Side-chain changes in a minibinder against a NifU family protein

The target is the SUF system NifU family Fe-S cluster assembly protein from Chloroflexota.

Target sequence: MDALYREAILDHYRHPRHKGTLDAADIHYHDSNPFCGDEIAIDLKVEDGKVVDAAFDGRGCAISQATASMLMEEVIGRTLDELKTWDKEYVLEMLGIEIGPVRLKCALLPLKVLKAGVWGLDEWPE

Starting binder sequence: SRAAREERRARRIVRLARMLYDKARREAREAGRPGNANIIVRLLNEAGEVVMEFDGGKSGDPAERPTVELNLPELSEEQKRLIRERFEAFLRRQ

Co-folded model of the target and the binder:
Amino acid sequence: MDALYREAILDHYRHPRHKGTLDAADIHYHDSNPFCGDEIAIDLKVEDGKVVDAAFDGRGCAISQATASMLMEEVIGRTLDELKTWDKEYVLEMLGIEIGPVRLKCALLPLKVLKAGVWGLDEWPE
Amino acid sequence: SRAAREERRARRIVRLARMLYDKARREAREAGRPGNANIIVRLLNEAGEVVMEFDGGKSGDPAERPTVELNLPELSEEQKRLIRERFEAFLRRQ
């Protein structure tokens, strides 16, 4: 299973899902990780409190890009109320491998951008 | 909680199934097969028996369609329901 999770991360890095922008997105937000220089932008389209489409763009290490790619697949079909409960544990579980402290903010940046865009939060996910 | 742990496992399985599906479709394209080749995804128990199967394909010879298999520990009925719901929604978007 560990090898499959690592393969999934590399696959999402090399073949990102939903990379780009959305026409007429309801939410658009971008941010960077000052420690590694990764950049993530996220667009969401929302109807009746539910994410109906999502896209990300940016640049950075494999962990930040793969996490953003996986996150785009996770958010579609979810309500904003559900997304508000997502935290560091959700992201680390989504990746399925051990993330050391040096890479932790790389992994968390996409969720930080998502929550900042939807709710104006300006803190790293805990 | 047990329910939260079971839900997390189901989500990870859906994510792995999506990745395997996408990889199989890319490999078919690289091998010169039609870009819309239908992929069969099977979830197997530890005894090798098919416990769930997903097929978005039309009538035709199933032996000609690429098949991916994922061996899993026993799944609860709630996990099966979540996997079916989410993976079928993914297939409809393809």
């Amino acid at each position: 299973m560990d090898a499959l999770y690592r393969e999934a991360i590399l696959d999402h890095y090399r073949h990102p899902r939903h990379k780009g922008t959305l026409d007429a997105a309801d939410i658009h937000y971008h941010d960077s990780n000052p420690f590694c220089g990764d950049e993530i932008a996220i667009d969401l389209k929302v109807e009746d409190g539910k994410v109906v489409d999502a896209a990300f763009d940016g640049r950075g290490c494999a962990i930040s890009q793969a996490t953003a790619s996986m996150l785009m697949e996770e958010v579609i079909g979810r309500t904003l109320d559900e997304l508000k409960t997502w935290d560091k544990e959700y992201v680390l579980e989504m990746l399925g491998i051990e993330i050391g402290p040096v890479r932790l903010k790389c992994a968390l940046l996409p969720l930080k951008v998502l929550k900042a865009g939807v709710w104006g939060l300006d803190e790293w996910p805990e | 909680s047990r329910a939260a742990r079971e839900e997390r496992r189901a989500r990870r399985i859906v994510r792995l199934a999506r990745m395997l599906y996408d990889k199989a479709r890319r490999e078919a394209r690289e091998a010169g097969r039609p870009g819309n080749a239908n992929i069969i995804v099977r979830l197997l128990n530890e005894a090798g028996e098919v416990v769930m199967e997903f097929d978005g394909g039309k009538s035709g010879d199933p032996a000609e369609r690429p098949t991916v298999e994922l061996n899993l520990p026993e799944l609860s009925e709630e996990q099966k329901r979540l996997i079916r719901e989410r993976f079928e929604a993914f297939l409809r978007r393809q």

All structures and effects on binding here are computed from a model of the interface, and none is measured.

1. R26K changes Arg26 in the binder's first helix, which forms a salt bridge with target Asp11, rests against His15 and sits near the like-charged Arg17. The R26K form is predicted to grip the target far less tightly, so the starting design remains the parent. The candidate has no reliable bound position. Lysine keeps the charge, which suggests that arginine's reach or its flat guanidinium group matters here.

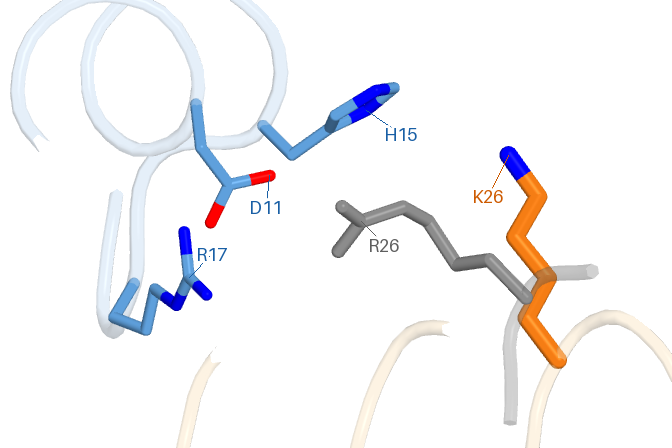
R26K is shown with the old side chain in gray, the new one in orange, and target Asp11, His15 and Arg17 in blue. The close-ups each come from a single predicted structure, whose polar contacts are dashed; the discussion ignores those that don't recur across predictions.

2. R8D and L70A replace binder Arg8, a first-helix residue that pairs with target Glu89 and leans on Glu93, and binder Leu70, a third-strand residue that grazes target Leu4. In predicted binding, the pair is a step backward from the parent and is dropped. Its placement is too uncertain to assign contacts. Aspartate may be repelled by the glutamates, though neither change is tested alone.

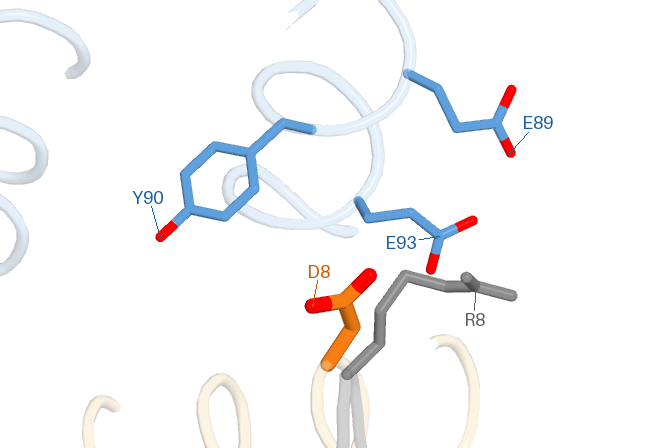
R8D is shown with target Glu89, Tyr90 and Glu93.

3. R11V and R15K both fall in the first helix. Binder Arg11 lies against target Tyr90 near Arg78, while binder Arg15 pairs with target Glu74, presses on Met94 and hydrogen bonds to its backbone. The variant's modelled grip is looser than before, and the parent stays. Binder Val11 has no stable partner, and Lys15 keeps only the salt bridge. The binder shifts, moving its Arg12 from target Tyr5 toward Glu74 and Met94, so the shorter side chains may anchor the helix less well.

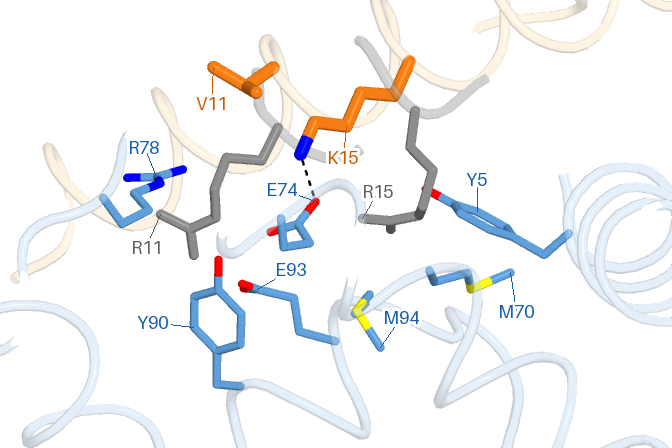
R11V and R15K appear with target Glu74, Arg78, Tyr90 and Met94.

4. R11S and R15D replace the same binder arginines, the first on target Tyr90 and the second on Glu74 and Met94. This candidate is expected to engage the target far less strongly than the parent and is discarded. No dependable complex emerges. An acid facing target Glu74 is a plausible cause, although the serine may contribute.

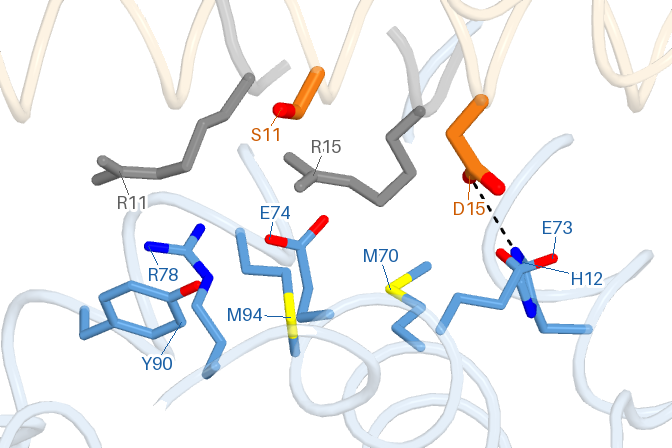
R11S and R15D appear with target Glu73, Glu74, Tyr90 and Met94.

5. A37T alters binder Ala37, a loop residue with no lasting contact with the target. The A37T form is predicted to grip about as tightly as the parent, which is retained. Threonine also stays clear of the target, probably explaining the lack of effect.

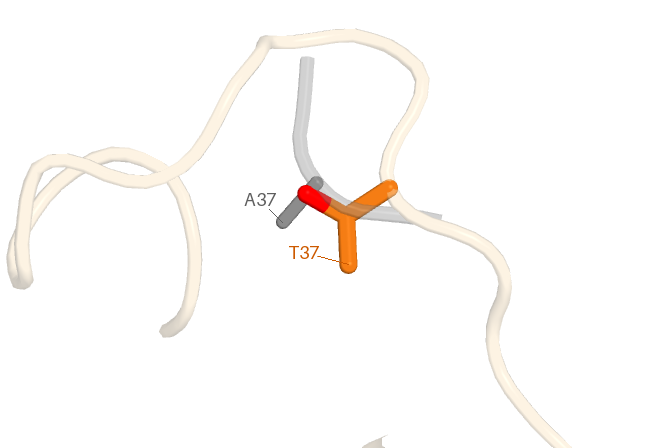
A37T is shown with no target residue near enough to draw.

6. R15D alone replaces the binder arginine that holds target Glu74 and Met94. In computed binding, it is a large step backward and is not kept. The binder cannot be placed with confidence. Aspartate is thus enough for a large loss without R11S, probably because it turns attraction to target Glu74 into repulsion.

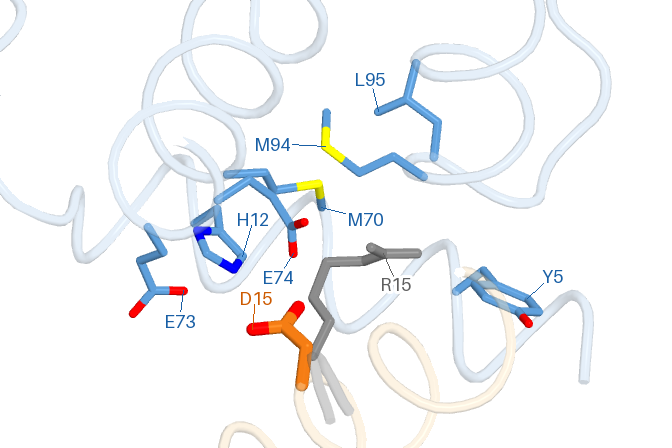
R15D is drawn among target Met70, Glu73, Glu74 and Met94.

7. M19Q and R86E change binder Met19, which lies across target Glu7, Ala8 and Asp11 from the first helix, and binder Arg86, which approaches target Arg78 from the second. The predicted grip is looser than before, so both are dropped. Glutamine hydrogen bonds to target Arg17 and keeps Ala8 and Asp11 but leaves Glu7, while the new glutamate finds no steady partner. Lost nonpolar packing may outweigh the new bond, though the two changes are not separated.

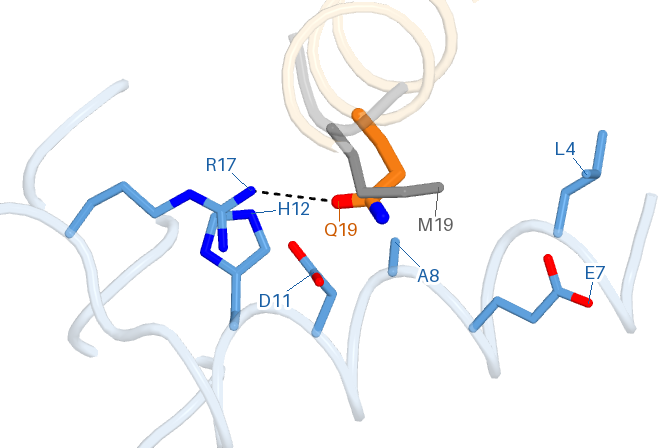
M19Q is shown with target Glu7, Ala8, Asp11 and Arg17.

8. R12N and R26F replace binder Arg12, which hydrogen bonds to target Tyr5 and pairs with Glu93 from the first helix, and binder Arg26, the partner of target Asp11 and His15. The candidate is modelled as engaging less strongly than the parent and is set aside. Asparagine touches target Tyr5 and Met94 and bonds to the Glu93 backbone, whereas phenylalanine makes no lasting contact. The missing bridge to target Asp11 is a likely but unproven cause.

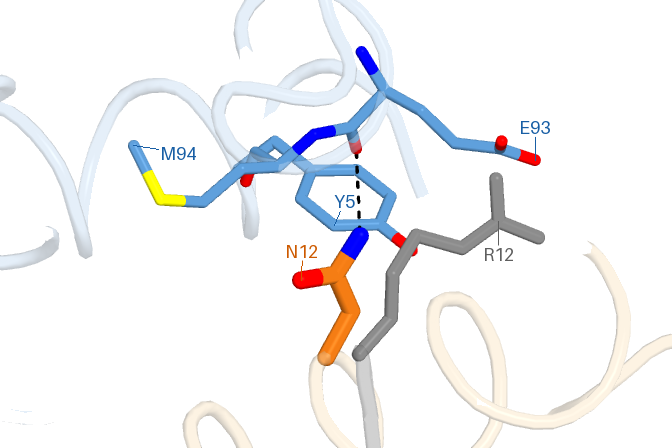
R12N appears beside target Tyr5, Glu93 and Met94.

9. M19A and F90W change binder Met19, on target Glu7, Ala8 and Asp11, and binder Phe90, a second-helix residue with no stable target contact. For predicted binding, this is a step backward, and the parent stands. Alanine reaches only target Ala8, and tryptophan gains no partner. Binder Leu20 and Lys23 settle against target Glu7, but may not make up for the methionine. An effect of tryptophan on the fold cannot be excluded.

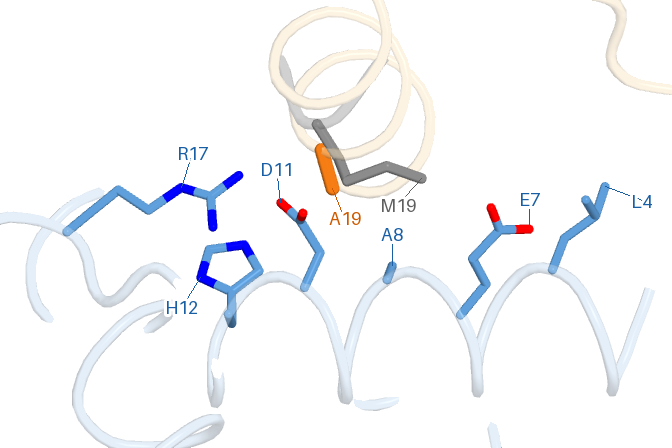
M19A is drawn with target Glu7, Ala8 and Asp11.

10. R15H puts histidine in place of binder Arg15, on target Glu74 and Met94. The computed grip is no tighter or looser than before, and arginine stays. Histidine nestles against target Met70, Glu74 and Met94 and hydrogen bonds to Glu74. Packing combined with a polar bond can apparently stand in for the salt bridge.

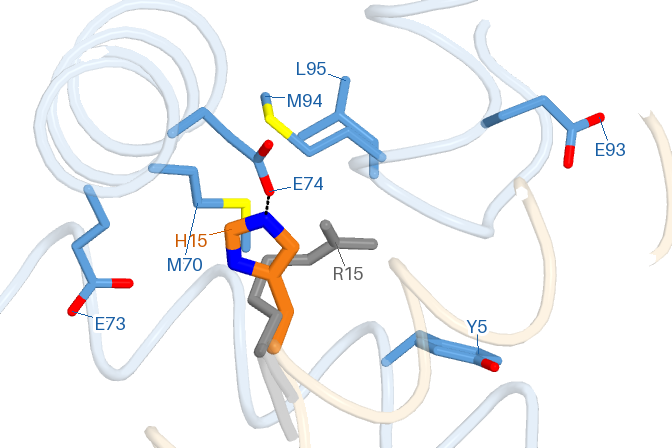
R15H is shown with target Met70, Glu74 and Met94.

11. R11I replaces binder Arg11, which rests on target Tyr90 close to the positive Arg78. The variant is predicted to engage less strongly than the parent and is not kept. Isoleucine only brushes target Glu74 and Arg78, while binder Arg8 takes up contact with target Tyr90. The short, branched side chain seems to lose more in reach than it gains by removing a repulsion.

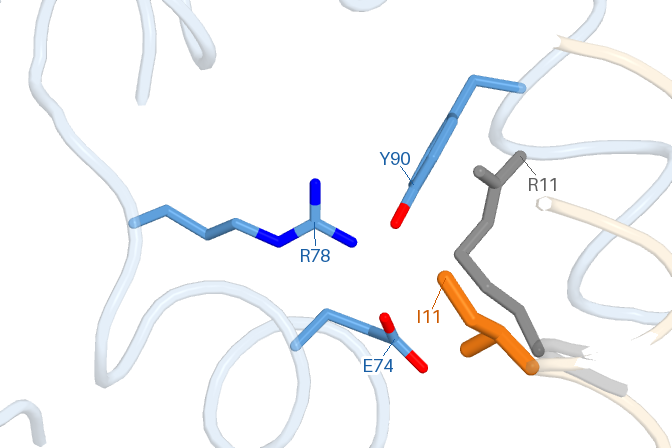
R11I appears with target Glu74, Arg78 and Tyr90.

12. A37T and L72V alter binder loop residues Ala37 and Leu72, neither in steady contact with the target. In predicted binding, the pair is an improvement and becomes the parent. The new residues also lack stable contacts, but binder Met19 gains target Leu4, and binder Arg12 loses its hydrogen bond to target Tyr5. Since A37T alone is neutral, L72V or the combination appears responsible. The contacts do not clearly explain why.

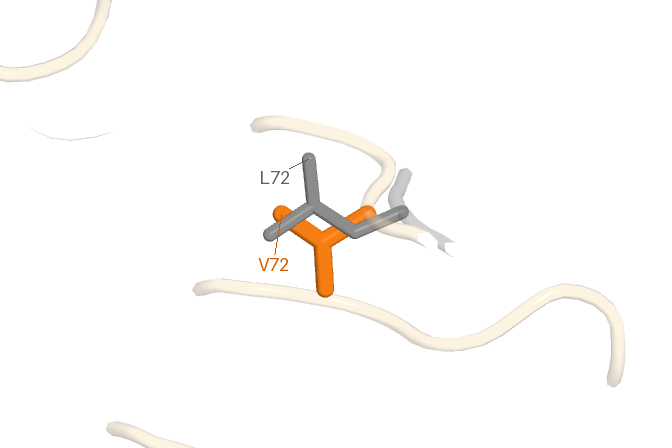
L72V is shown with no target residue within drawing range.

13. R12Q changes binder Arg12, which now lies against target Tyr5 and forms a salt bridge with Glu93. The R12Q form is expected to grip more tightly and is carried forward. Glutamine touches both residues and hydrogen bonds to the backbone of target Glu93. Binder Arg11 takes over the salt bridge and moves away from target Arg78, so the gain may come from a better arrangement of charges.

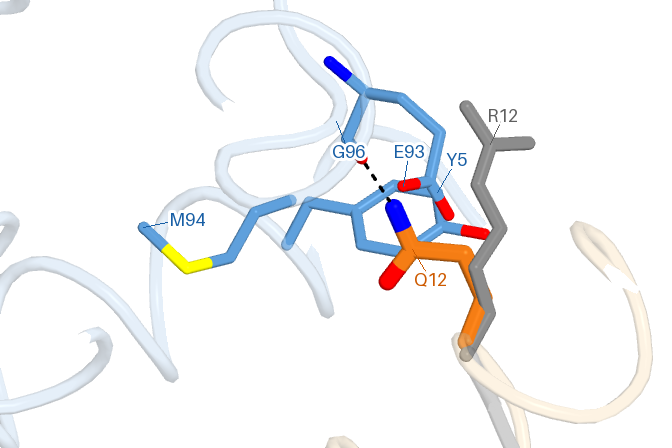
R12Q is drawn with target Tyr5, Glu93, Met94 and Gly96.

14. M19I and D22F replace binder Met19, on target Glu7, Ala8 and Asp11, and binder Asp22, one turn along, which pairs with target Arg17 near the like-charged Glu73. The modelled grip is looser than before, and neither is kept. Isoleucine contacts target Leu4, Tyr5 and Ala8, while phenylalanine lies against target Arg17 and Glu73. Losing either the salt bridge or the cover over target Glu7 and Asp11 could account for this.

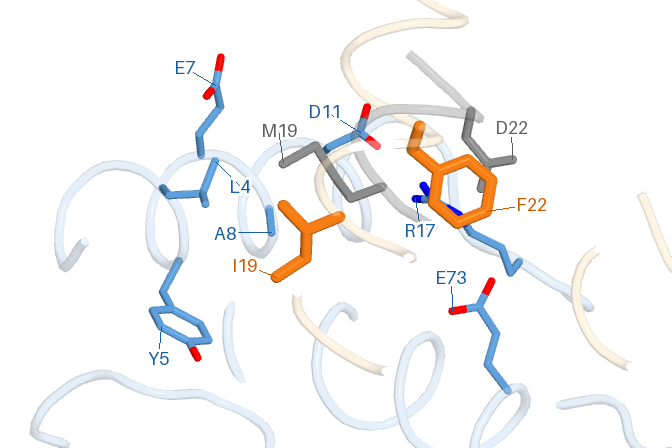
M19I and D22F appear with target Leu4, Tyr5, Ala8, Arg17 and Glu73.

15. R15E reverses the charge of binder Arg15, which in this parent bridges target Glu74 and Glu93 and touches Met94. The candidate is predicted to engage far less strongly and is discarded. It yields no trustworthy bound arrangement. Glutamate fares like aspartate despite its extra length, pointing to repulsion from this acidic patch.

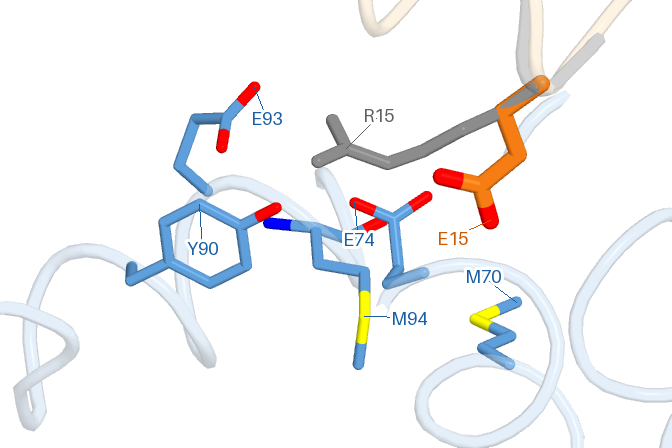
R15E is laid onto the parent's pose beside target Glu74, Glu93 and Met94.

16. L16R changes binder Leu16, a first-helix residue against target Met1, Leu4 and Tyr5. The L16R form is computed to grip about as tightly, and leucine stays. Of those partners arginine keeps only Leu4, while binder Arg86 gains contact with target Arg78. Gains and losses may roughly cancel.

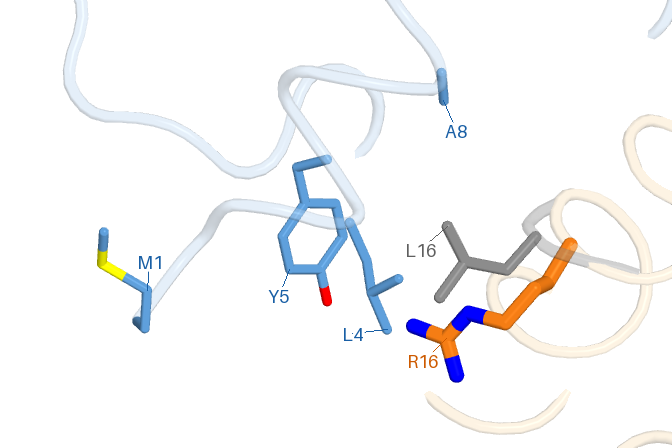
L16R is shown with target Met1, Leu4, Tyr5 and Ala8.

17. M19F places an aromatic ring where binder Met19 meets target Glu7, Ala8 and Asp11. In terms of predicted binding, it improves on the parent and replaces it. Phenylalanine keeps those contacts and also covers target Leu4, although binder Lys23 loses its salt bridge to target Glu7 and binder Gln12 its packing against target Glu93. The broad, rigid ring probably fits this helical surface more fully than the other side chains tried.

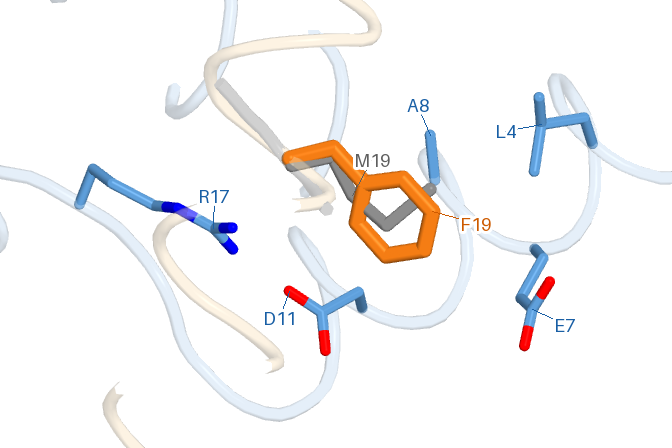
M19F appears with target Leu4, Glu7, Ala8 and Asp11.

18. R15K and R26L replace binder Arg15, now bonded to target Glu74, Glu93 and Tyr90 and resting on Met94, and binder Arg26, on target Asp11 and His15. The predicted grip is far looser than before, and the parent is retained. No credible docking results. Both positions probably help anchor the helix, but their shares of the loss are unknown.

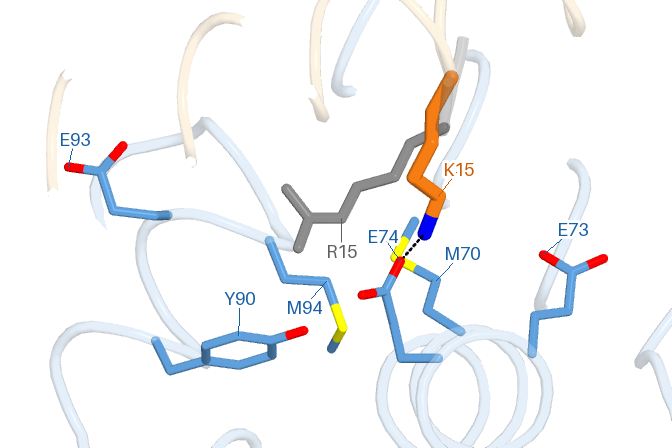
R15K is drawn with target Glu74, Tyr90, Glu93 and Met94.

19. R15Y swaps binder Arg15, with its links to target Glu74, Tyr90, Glu93 and Met94, for tyrosine. The variant is expected to engage less strongly than the parent and is dropped. Tyrosine lies against target Glu74 and Met94 without a polar bond, and binder Arg18 loses its bridge to target Glu73. Set beside the histidine result, this suggests that a ring here also needs to bond to target Glu74.

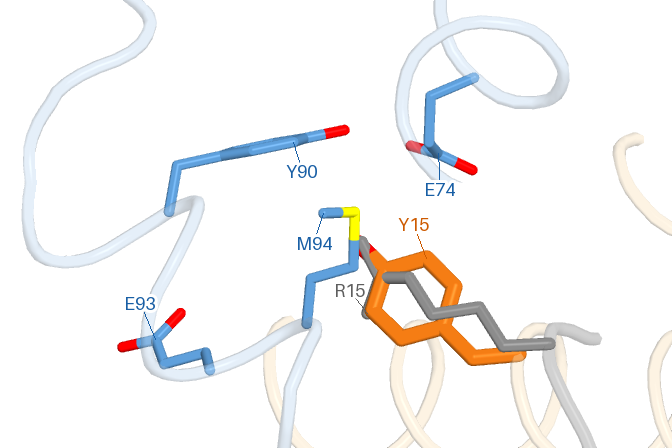
R15Y is shown with target Glu74, Tyr90, Glu93 and Met94.

The best design is candidate 17, which carries R12Q, M19F, A37T and L72V. It is predicted to bind far better than the starting design, with a confidently modelled interface.

Final binder sequence: SRAAREERRARQIVRLARFLYDKARREAREAGRPGNTNIIVRLLNEAGEVVMEFDGGKSGDPAERPTVELNVPELSEEQKRLIRERFEAFLRRQ

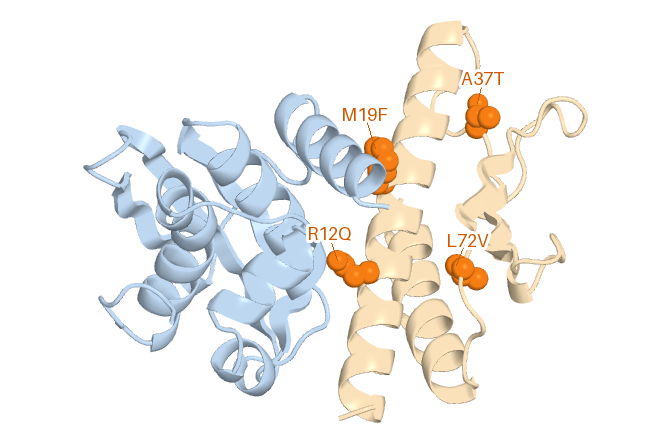
The whole final complex is shown with the target in pale blue, the binder in pale orange and the changed side chains as orange spheres.

The predictions favor a binder that works mainly through its first helix. Binder position 15 needs both packing against target Met94 and a polar bond to Glu74. Arginine supplies these, and histidine matches it in the starting design. Position 26 favors arginine facing target Asp11, and position 19 favors phenylalanine across target Leu4, Glu7, Ala8 and Asp11. Glutamine suits position 12, apparently freeing binder Arg11 to pair with target Glu93 while resting on Tyr90. Binder Arg18 and Asp22 add salt bridges to target Glu73 and Arg17 respectively, though neither is tested alone. Position 16 accepts leucine or arginine, and the binder's loop pair Thr37 and Val72 helps for unclear reasons.

Above all, the predictions argue against an acid at binder position 15 and lysine at 26. They also disfavor tyrosine at 15 and isoleucine at 11. Smaller or polar residues at 19 look unpromising too, although that evidence comes only from paired changes.